# Substitutions in an antibody Fv modelled against a DUF2283 protein

The target was a DUF2283 domain-containing protein from Bacillota. The site lay across several strands and their adjoining loops, where many acidic side chains were interspersed with hydrophobic ones.

Target sequence: MKFRYDPDADALYIRFNESSICETEEISQGVLLDIDEEGKLVGLEILNASKKLGKPPLTVEVELSKAATI

Starting Fv: VH: QVQLVQSGAEVKKPGSSVKVSCKASGYTFTNYAISWVRQAPGQGLEWMGRIIINNGKTNYAQKFQGRVTITADKSTSTAYMELSSLRSEDTAVYYCARTPEIPIYKGKRLYWGQGTTVTVSS VL: QSVLTQPPSASGTPGQRVTISCSGSSSNIGSSDVNWYQQLPGTAPKLLIYDNNLRPRGVPDRFSGSKSGTSASLAISGLQSEDEADYYCAAYDSSLGEAVFGGGIKLTVL

Here is the predicted structure of the unmutated complex.
């Protein structure tokens, strides 16, 4: 998983894999999904990222759920 | 369908200016950048600059800094490139292209305008 | 003079594999990703390869890209008559602060 922030555009790109992008859909204003030919997620684009995500620092925390799901 | 339709051919005298328009349709104009590239007769492609539509930020090639101005009108979904102090070597086909706001290429289809021929002669 | 160097022409016959080269420097190809454009006669350029070796949707897998050091290559396998076009490499140049193109190579299919 690769994160790229472009300060000139104020945009964040999250790439989940290296598949070719077949289709891009805007799911909410300035939030775009990049999808491959099998319908799998390739990437996520977040425009106006500072407004949507708040000011830097850009940190990612991944928390596992406390219990296994049934 | 995504389309970029450019203004018509122009014949200009040395020392004058030209302003080429690029009207976009078929997509959310503010989600992308517009880049400008030119091609002189029998020559290769030359990047001129770009505009990030959402925030209006521009980047220009050093060769054109001070002579080129790239603007956009969100209400009409139209980008403009103005080149001043024209010389005969500015004779070229000028293209606009829709590019991603984040680095030029991400595997999305790039869409180019049809090109605008600008001829500079006395 | 273009910042990136390409041979002026290349040729091949249908079914052959051809390789098109692009030479740069540490400030461009050596430090940033390479894109390739195809320009058919009388048309606008079209993105063929991005990020050195990735294909946009609709570009056949017989087109492939690679990069080594300050040089990049475009390979076309199974050459077809419709591949006759001009091909340009492009990269960001950190010393100039701008995008740069190769001079273009005219590919002829015999």
């Amino acid at each position: 998983m690769k994160f790229r922030y472009d300060p000139d555009a104020d945009a964040l790109y999250i790439r989940f894999n290296e598949s070719s992008i077949c289709e891009t859909e805007e799911i909410s204003q300035g939030v775009l999904l990049d999808i491959d030919e099998e319908g799998k997620l390739v990437g996520l684009e977040i425009l106006n990222a500072s407004k949507k995500l708040g000011k830097p620092p850009l940190t990612v925390e991944v928390e596992l759920s406390k219990a296994a799901t049934i | 369908q995504v389309q970029l339709v450019q203004s018509g051919a122009e014949v200009k005298k040395p020392g004058s200016s030209v302003k080429v328009s690029c009207k976009a349709s078929g997509y959310t104009f503010t989600n992308y950048a517009i880049s400008w590239v030119r091609q002189a007769p029998g020559q290769g492609l030359e990047w001129m600059g770009r505009i990030i539509i959402n925030n209006g930020k521009t980047n220009y090639a050093q060769k054109f800094q001070g002579r080129v101005t790239i603007t956009a009108d969100k209400s009409t979904s139209t980008a403009y490139m103005e080149l001043s102090s024209l010389r005969s070597e500015d004779t070229a086909v000028y293209y606009c292209a829709r590019t991603p706001e984040i680095p030029i290429y991400k595997g999305k289809r790039l869409y180019w305008g049809q090109g605008t021929t600008v001829t500079v002669s006395s | 003079q273009s910042v990136l160097t390409q041979p002026p022409s290349a040729s091949g016959t249908p079914g052959q594999r051809v390789t098109i080269s692009c030479s740069g420097s540490s400030s461009n190809i050596g430090s940033s990703d390479v894109n390739w454009y195809q320009q058919l006669p009388g048309t606008a350029p079209k993105l063929l390869i991005y990020d050195n070796n990735l294909r946009p949707r609709g570009v056949p897998d017989r087109f492939s890209g690679s990069k080594s050091g300050t040089s990049a290559s475009l390979a076309i396998s199974g050459l077809q008559s419709e591949d006759e076009a001009d091909y340009y490499c492009a990269a960001y140049d950190s010393s100039l602060g701008e995008a740069v193109f190769g001079g273009g190579i005219k590919l002829t299919v015999l």

Numbering ran sequentially along each chain, and binder residues are marked VH or VL. All structures were computed, so every binding effect is a prediction and not a measurement. Each round made one substitution in the incumbent, the best design up to that point. The starting Fv had no reliably modelled position on the target.

## CDR-L2 and CDR-H3

In round 1, VL L54R in CDR-L2 had no appreciable predicted effect on binding. Arginine added a positive charge that might have suited an acidic target, but the Fv could not be placed with confidence before or after, so there were no contacts to interpret. The starting design remained the incumbent.

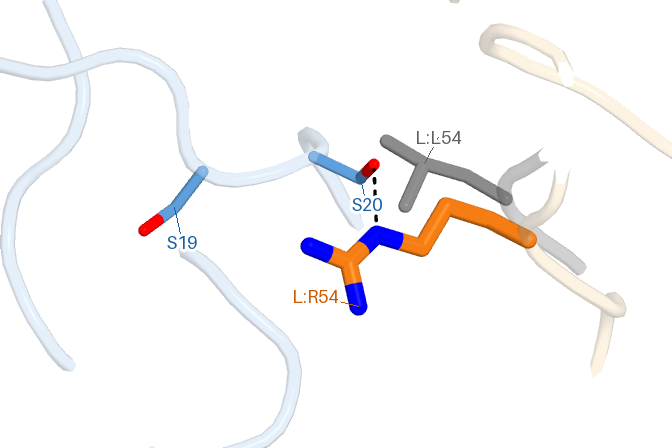
VL L54R near target S19 and S20, with the old binder laid onto the new pose and, as in all close-ups, the old side chain gray, the new one orange and target residues blue. Dashes in these pictures mark polar contacts in a single prediction; the description keeps to bonds found in a majority of the models.

In round 2, VH P100R in CDR-H3 greatly increased the predicted affinity. The Fv now took up a defined pose, in which the arginine formed salt bridges with target D34 and E45 and a hydrogen bond to target T24. Its long side chain and guanidinium group probably anchored the loop by engaging neighboring carboxylates, which proline cannot do. This variant became the incumbent.

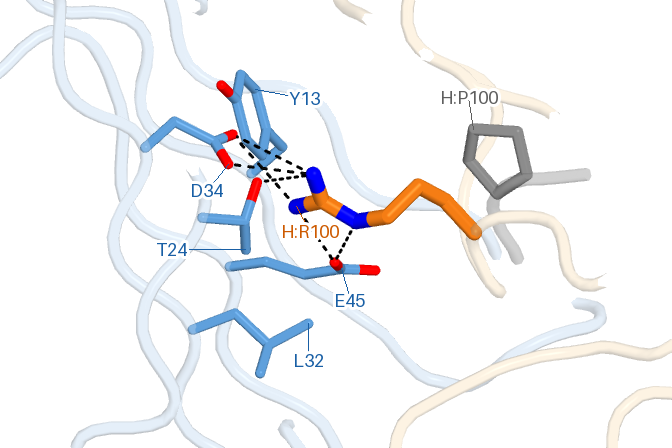
VH P100R with target Y13, T24, L32, D34 and E45.

VH I102H, in round 3, was predicted to make the Fv stick far less tightly. The isoleucine had rested against target D6, A11, Y13 and E45, while its backbone hydrogen-bonded to E45. With histidine, no dependable pose emerged, suggesting that a flat, polar ring fitted this surface poorly. Isoleucine was retained.

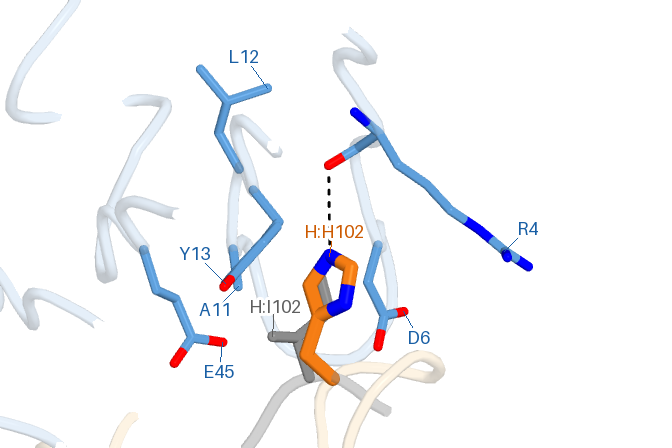
VH I102H with target R4, D6, A11, L12, Y13 and E45.

In round 4, modelling suggested that VH P103K severely hindered recognition of the target. The proline backbone had accepted a hydrogen bond from target R4, whereas the lysine variant had no settled placement. Removing the ring may have loosened the loop, and a positive charge near target R4 may have added to the cost. The incumbent stood.

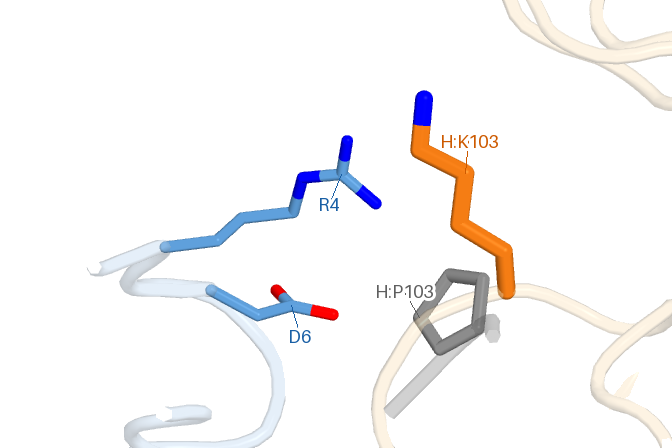
VH P103K with target R4 and D6.

The predicted binding outlook for VH K106P, in round 5, was strongly negative. Despite the like charge of target R15, the lysine had lain against R15, E18 and I21 and hydrogen-bonded to the E18 backbone. Proline made no persistent contact. Elsewhere, VH I102 and P103 lost their backbone hydrogen bonds, VH I104 shifted from target Y13 to R4, and VH Y105 met both of those residues. The substitution appeared to rearrange much of the loop and was discarded.

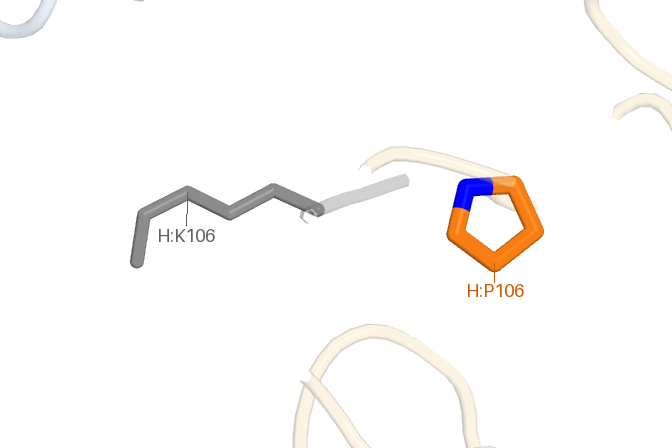
VH K106P, with the old binder laid onto the new pose and no target residue close enough to be drawn.

## Across the VH loops

In round 6, VH N55I in CDR-H2 was computed to be unfavorable. The asparagine had hydrogen-bonded to the backbone of target D8, whereas isoleucine, lacking a polar group, leaned on target A9. VH I52 also lost contact with target D8, and VH K106 with target E18. The new nonpolar contact apparently did not repay these losses, and asparagine was kept.

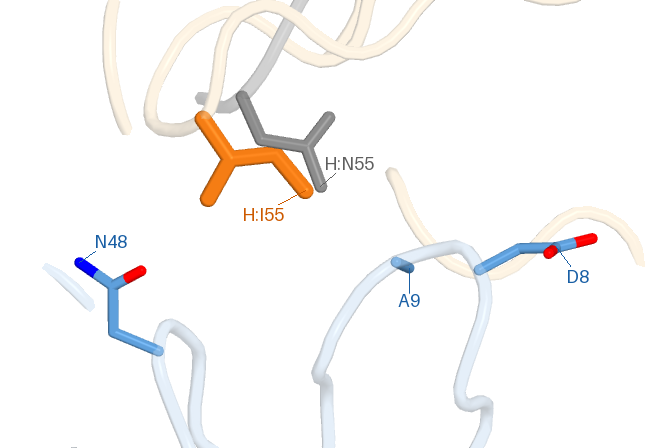
VH N55I with target D8, A9 and N48.

Within CDR-H1, VH N31G sharply decreased the predicted affinity in round 7. The asparagine had hydrogen-bonded to the backbone of target G30 and sat against target L32. Glycine offered no side chain for either role and may also have made the loop more flexible. The variant could not be reliably positioned and was dropped.

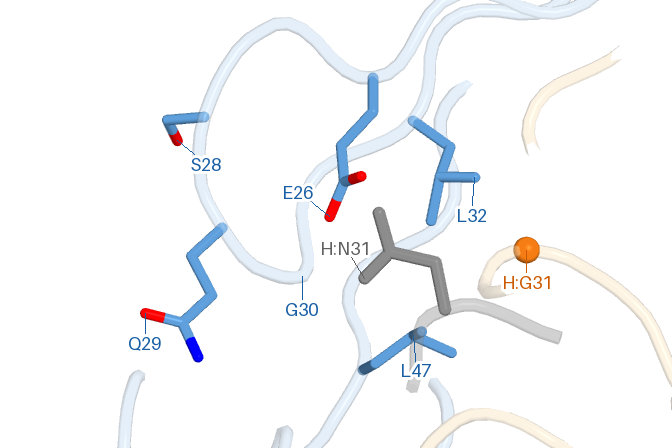
VH N31G with target E26, S28, Q29, G30, L32 and L47.

In round 8, VH R100K in CDR-H3 was expected to leave the Fv far less tightly bound. Lysine preserved the charge, yet the defined pose disappeared. Bridging target T24, D34 and E45 therefore seemed to require the reach and multiple hydrogen-bond donors of arginine, which stayed in the incumbent.

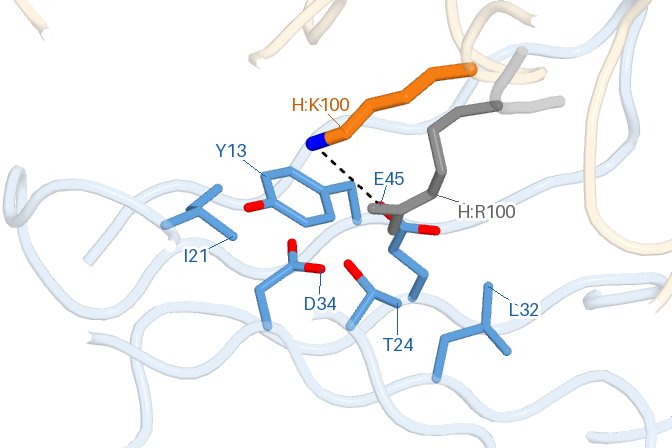
VH R100K with target Y13, I21, T24, L32, D34 and E45.

## Tyrosines of the VL framework and CDR-H1

In round 9, the model indicated that the framework substitution VL Y50G hindered recognition. The tyrosine had packed against target C22, and glycine kept no steady contact. VH R109 gained a hydrogen bond to the backbone of target I21, but VH I102 lost its contact with target D6 and its backbone bond to E45, and VH K106 left target R15. Removing the side chain thus seemed to disturb the seating of CDR-H3. The incumbent was unchanged.

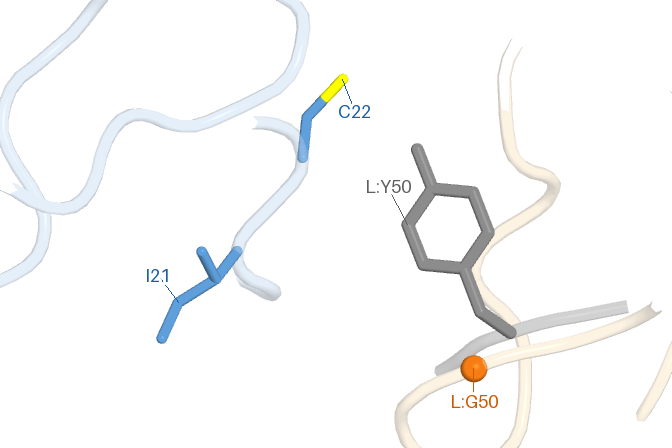
VL Y50G with target I21 and C22.

For VL Y50F, in round 10, the computed outlook was also negative. Phenylalanine kept the ring but lost target C22 and only grazed I21. Although VH Y105 gained a hydrogen bond to target R15, the backbone bonds of VH I102 and P103 disappeared, as did the contact between VH I104 and target Y13. The hydroxyl appeared to matter, though no hydrogen bond from it to the target explained why. Tyrosine was retained.

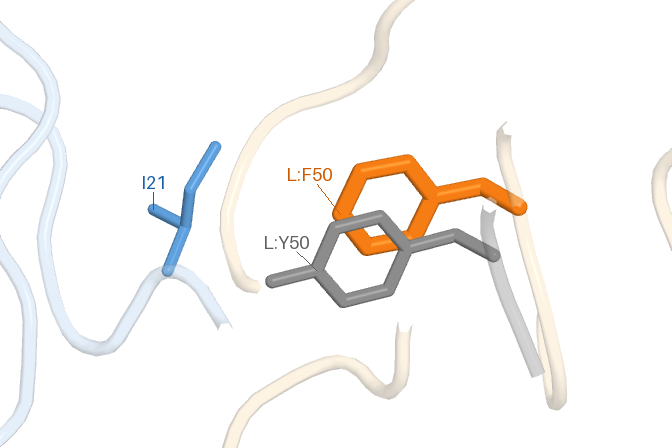
VL Y50F with target I21, the old binder laid onto the new pose.

In round 11, VH Y32W in CDR-H1 was predicted to be highly unfavorable. The tyrosine had lain against target L32, and the tryptophan variant yielded no trustworthy pose. The larger indole may not have fitted the available space, and it was not carried forward.

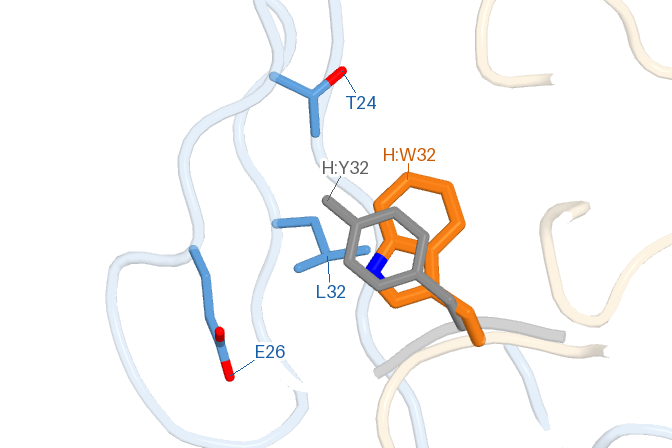
VH Y32W with target T24, E26 and L32.

## CDR-H3 and CDR-H1

In round 12, VH I104S in CDR-H3 decreased the modelled affinity. Isoleucine had packed against target Y13, whereas the small, polar serine merely brushed target R4. VH Y105 moved against both residues, but the backbone bonds of VH I102 and P103 were lost, along with the packing of VH K106 on target E18. The isoleucine probably helped to seat the whole loop, and it was kept.

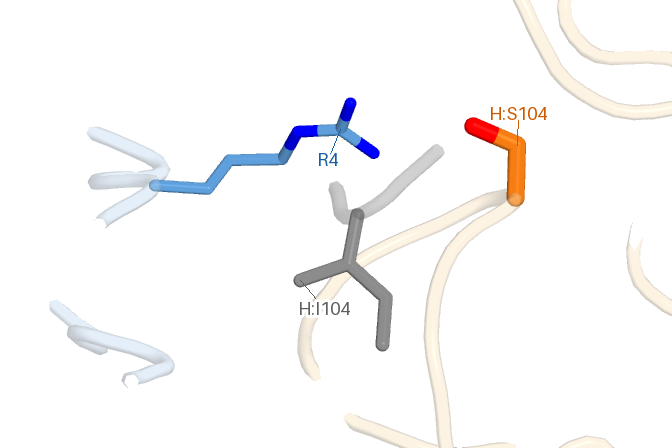
VH I104S with target R4, the old binder laid onto the new pose.

VH I104V, in round 13, was predicted to make the Fv hold the target much less tightly. Valine still touched target Y13, and VL L54 gained contact with target S20. However, VL D51 no longer packed against target S20, VL Y50 left target C22, and VH K106 lost its hydrogen bond to target E18. Contact with Y13 was apparently not sufficient, although the contacts did not explain why valine fared worse than serine. The incumbent stood.

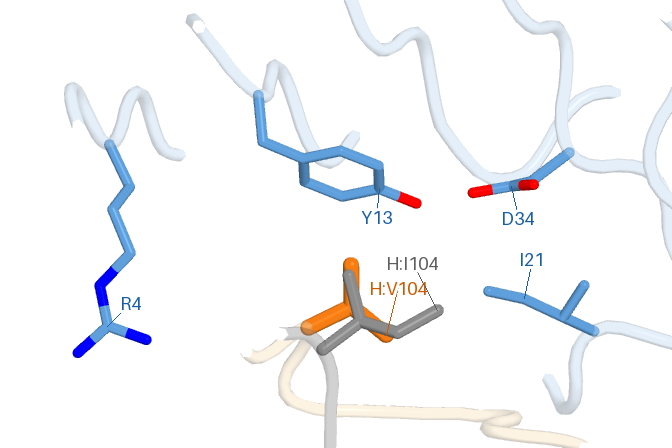
VH I104V with target R4, Y13, I21 and D34.

In round 14, modelling suggested that VH G107M in CDR-H3 greatly impaired recognition. Glycine had made only glancing contact with target I21, and with methionine the placement of the Fv became uncertain. The position may have lacked room for a side chain or needed backbone angles that favor glycine. The substitution was rejected.

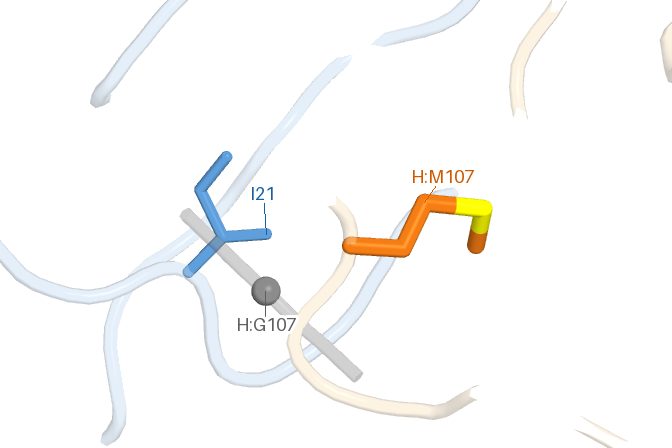
VH G107M with target I21.

The modelled outlook for VH P103A, in round 15, was strongly negative. Alanine could in principle have kept the backbone hydrogen bond to target R4, but no reliable pose was found. Because a small neutral residue fared as poorly as lysine, loss of proline's rigidity was the simpler explanation for both. Proline stayed.

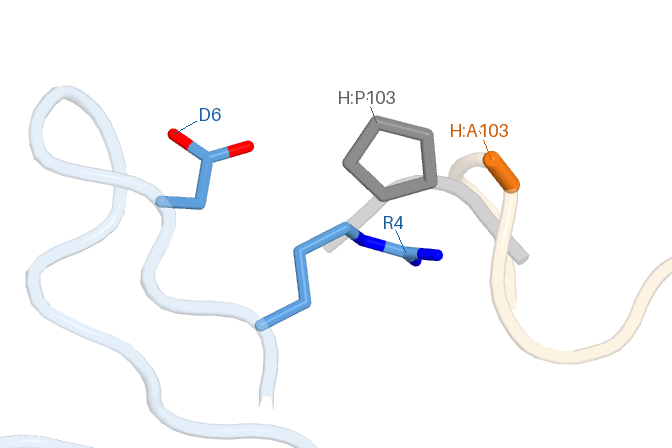
VH P103A with target R4 and D6, the variant laid onto the earlier design's pose.

In round 16, VH Y27N in CDR-H1 was computed to be very unfavorable. The tyrosine had scarcely reached target E26, yet the asparagine variant had no well-defined pose. So slight a contact did not account for the result; the ring may instead have supported the loop's own structure. The incumbent was retained.

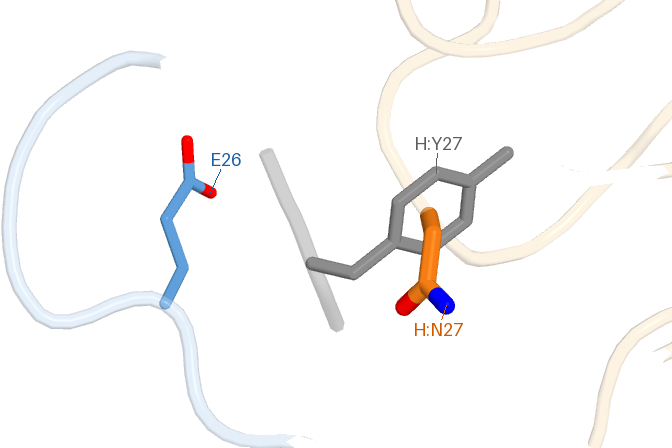
VH Y27N with target E26.

In round 17, VH E101P in CDR-H3 greatly increased the predicted affinity. Proline packed against target L47, as glutamate had. In addition, VH R100 now touched target L32, VH I102 reached target R4, and VH N59 hydrogen-bonded to target D8. Proline may have stiffened the loop in a suitable shape, removed an unwelcome negative charge from an acidic site, or both. This variant became the incumbent.

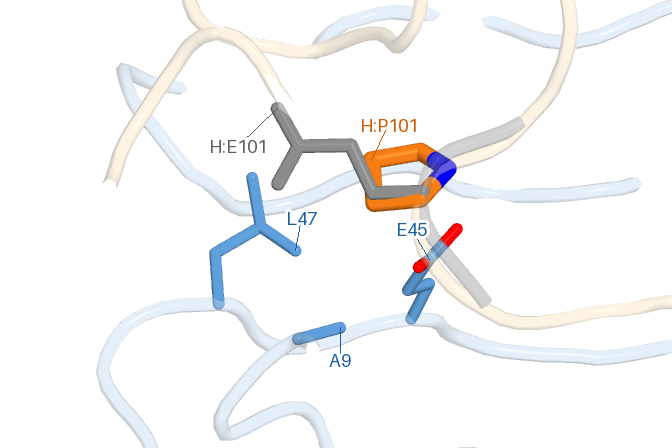
VH E101P with target A9, E45 and L47.

## The whole interface

The best design carried VH P100R and VH E101P. It had a confidently modelled interface and was predicted to bind far better than the starting Fv.

Final Fv: VH: QVQLVQSGAEVKKPGSSVKVSCKASGYTFTNYAISWVRQAPGQGLEWMGRIIINNGKTNYAQKFQGRVTITADKSTSTAYMELSSLRSEDTAVYYCARTRPIPIYKGKRLYWGQGTTVTVSS VL: QSVLTQPPSASGTPGQRVTISCSGSSSNIGSSDVNWYQQLPGTAPKLLIYDNNLRPRGVPDRFSGSKSGTSASLAISGLQSEDEADYYCAAYDSSLGEAVFGGGIKLTVL

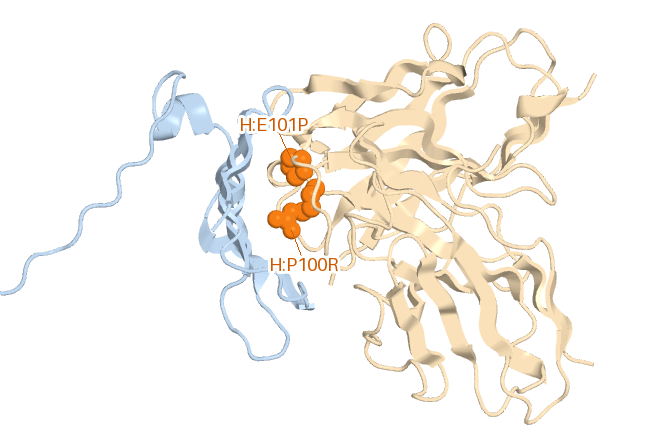
The final complex, with the target pale blue, the binder pale orange and the side chains that differ from the start as orange spheres.

The predictions favored an interface centered on CDR-H3. Arginine at VH 100 paired with target D34 and E45, prolines at VH 101 and 103 probably shaped the loop, and isoleucines at VH 102 and 104 packed against target Y13. Lysine was preferred at VH 106, where it reached target E18 and I21, followed by glycine at VH 107.

Around this center, the models favored asparagines at VH 31 and 55 for hydrogen bonds to the target backbone, and tyrosines at VH 27, VH 32 and VL 50. They disfavored added bulk at VH 32 or 107, polar replacements for the CDR-H3 isoleucines, and proline at VH 100 or 106. Even the conservative substitutions VH R100K, VH I104V and VL Y50F were predicted to weaken binding, suggesting that this target called for particular side-chain shapes as well as matching charge and hydrophobicity.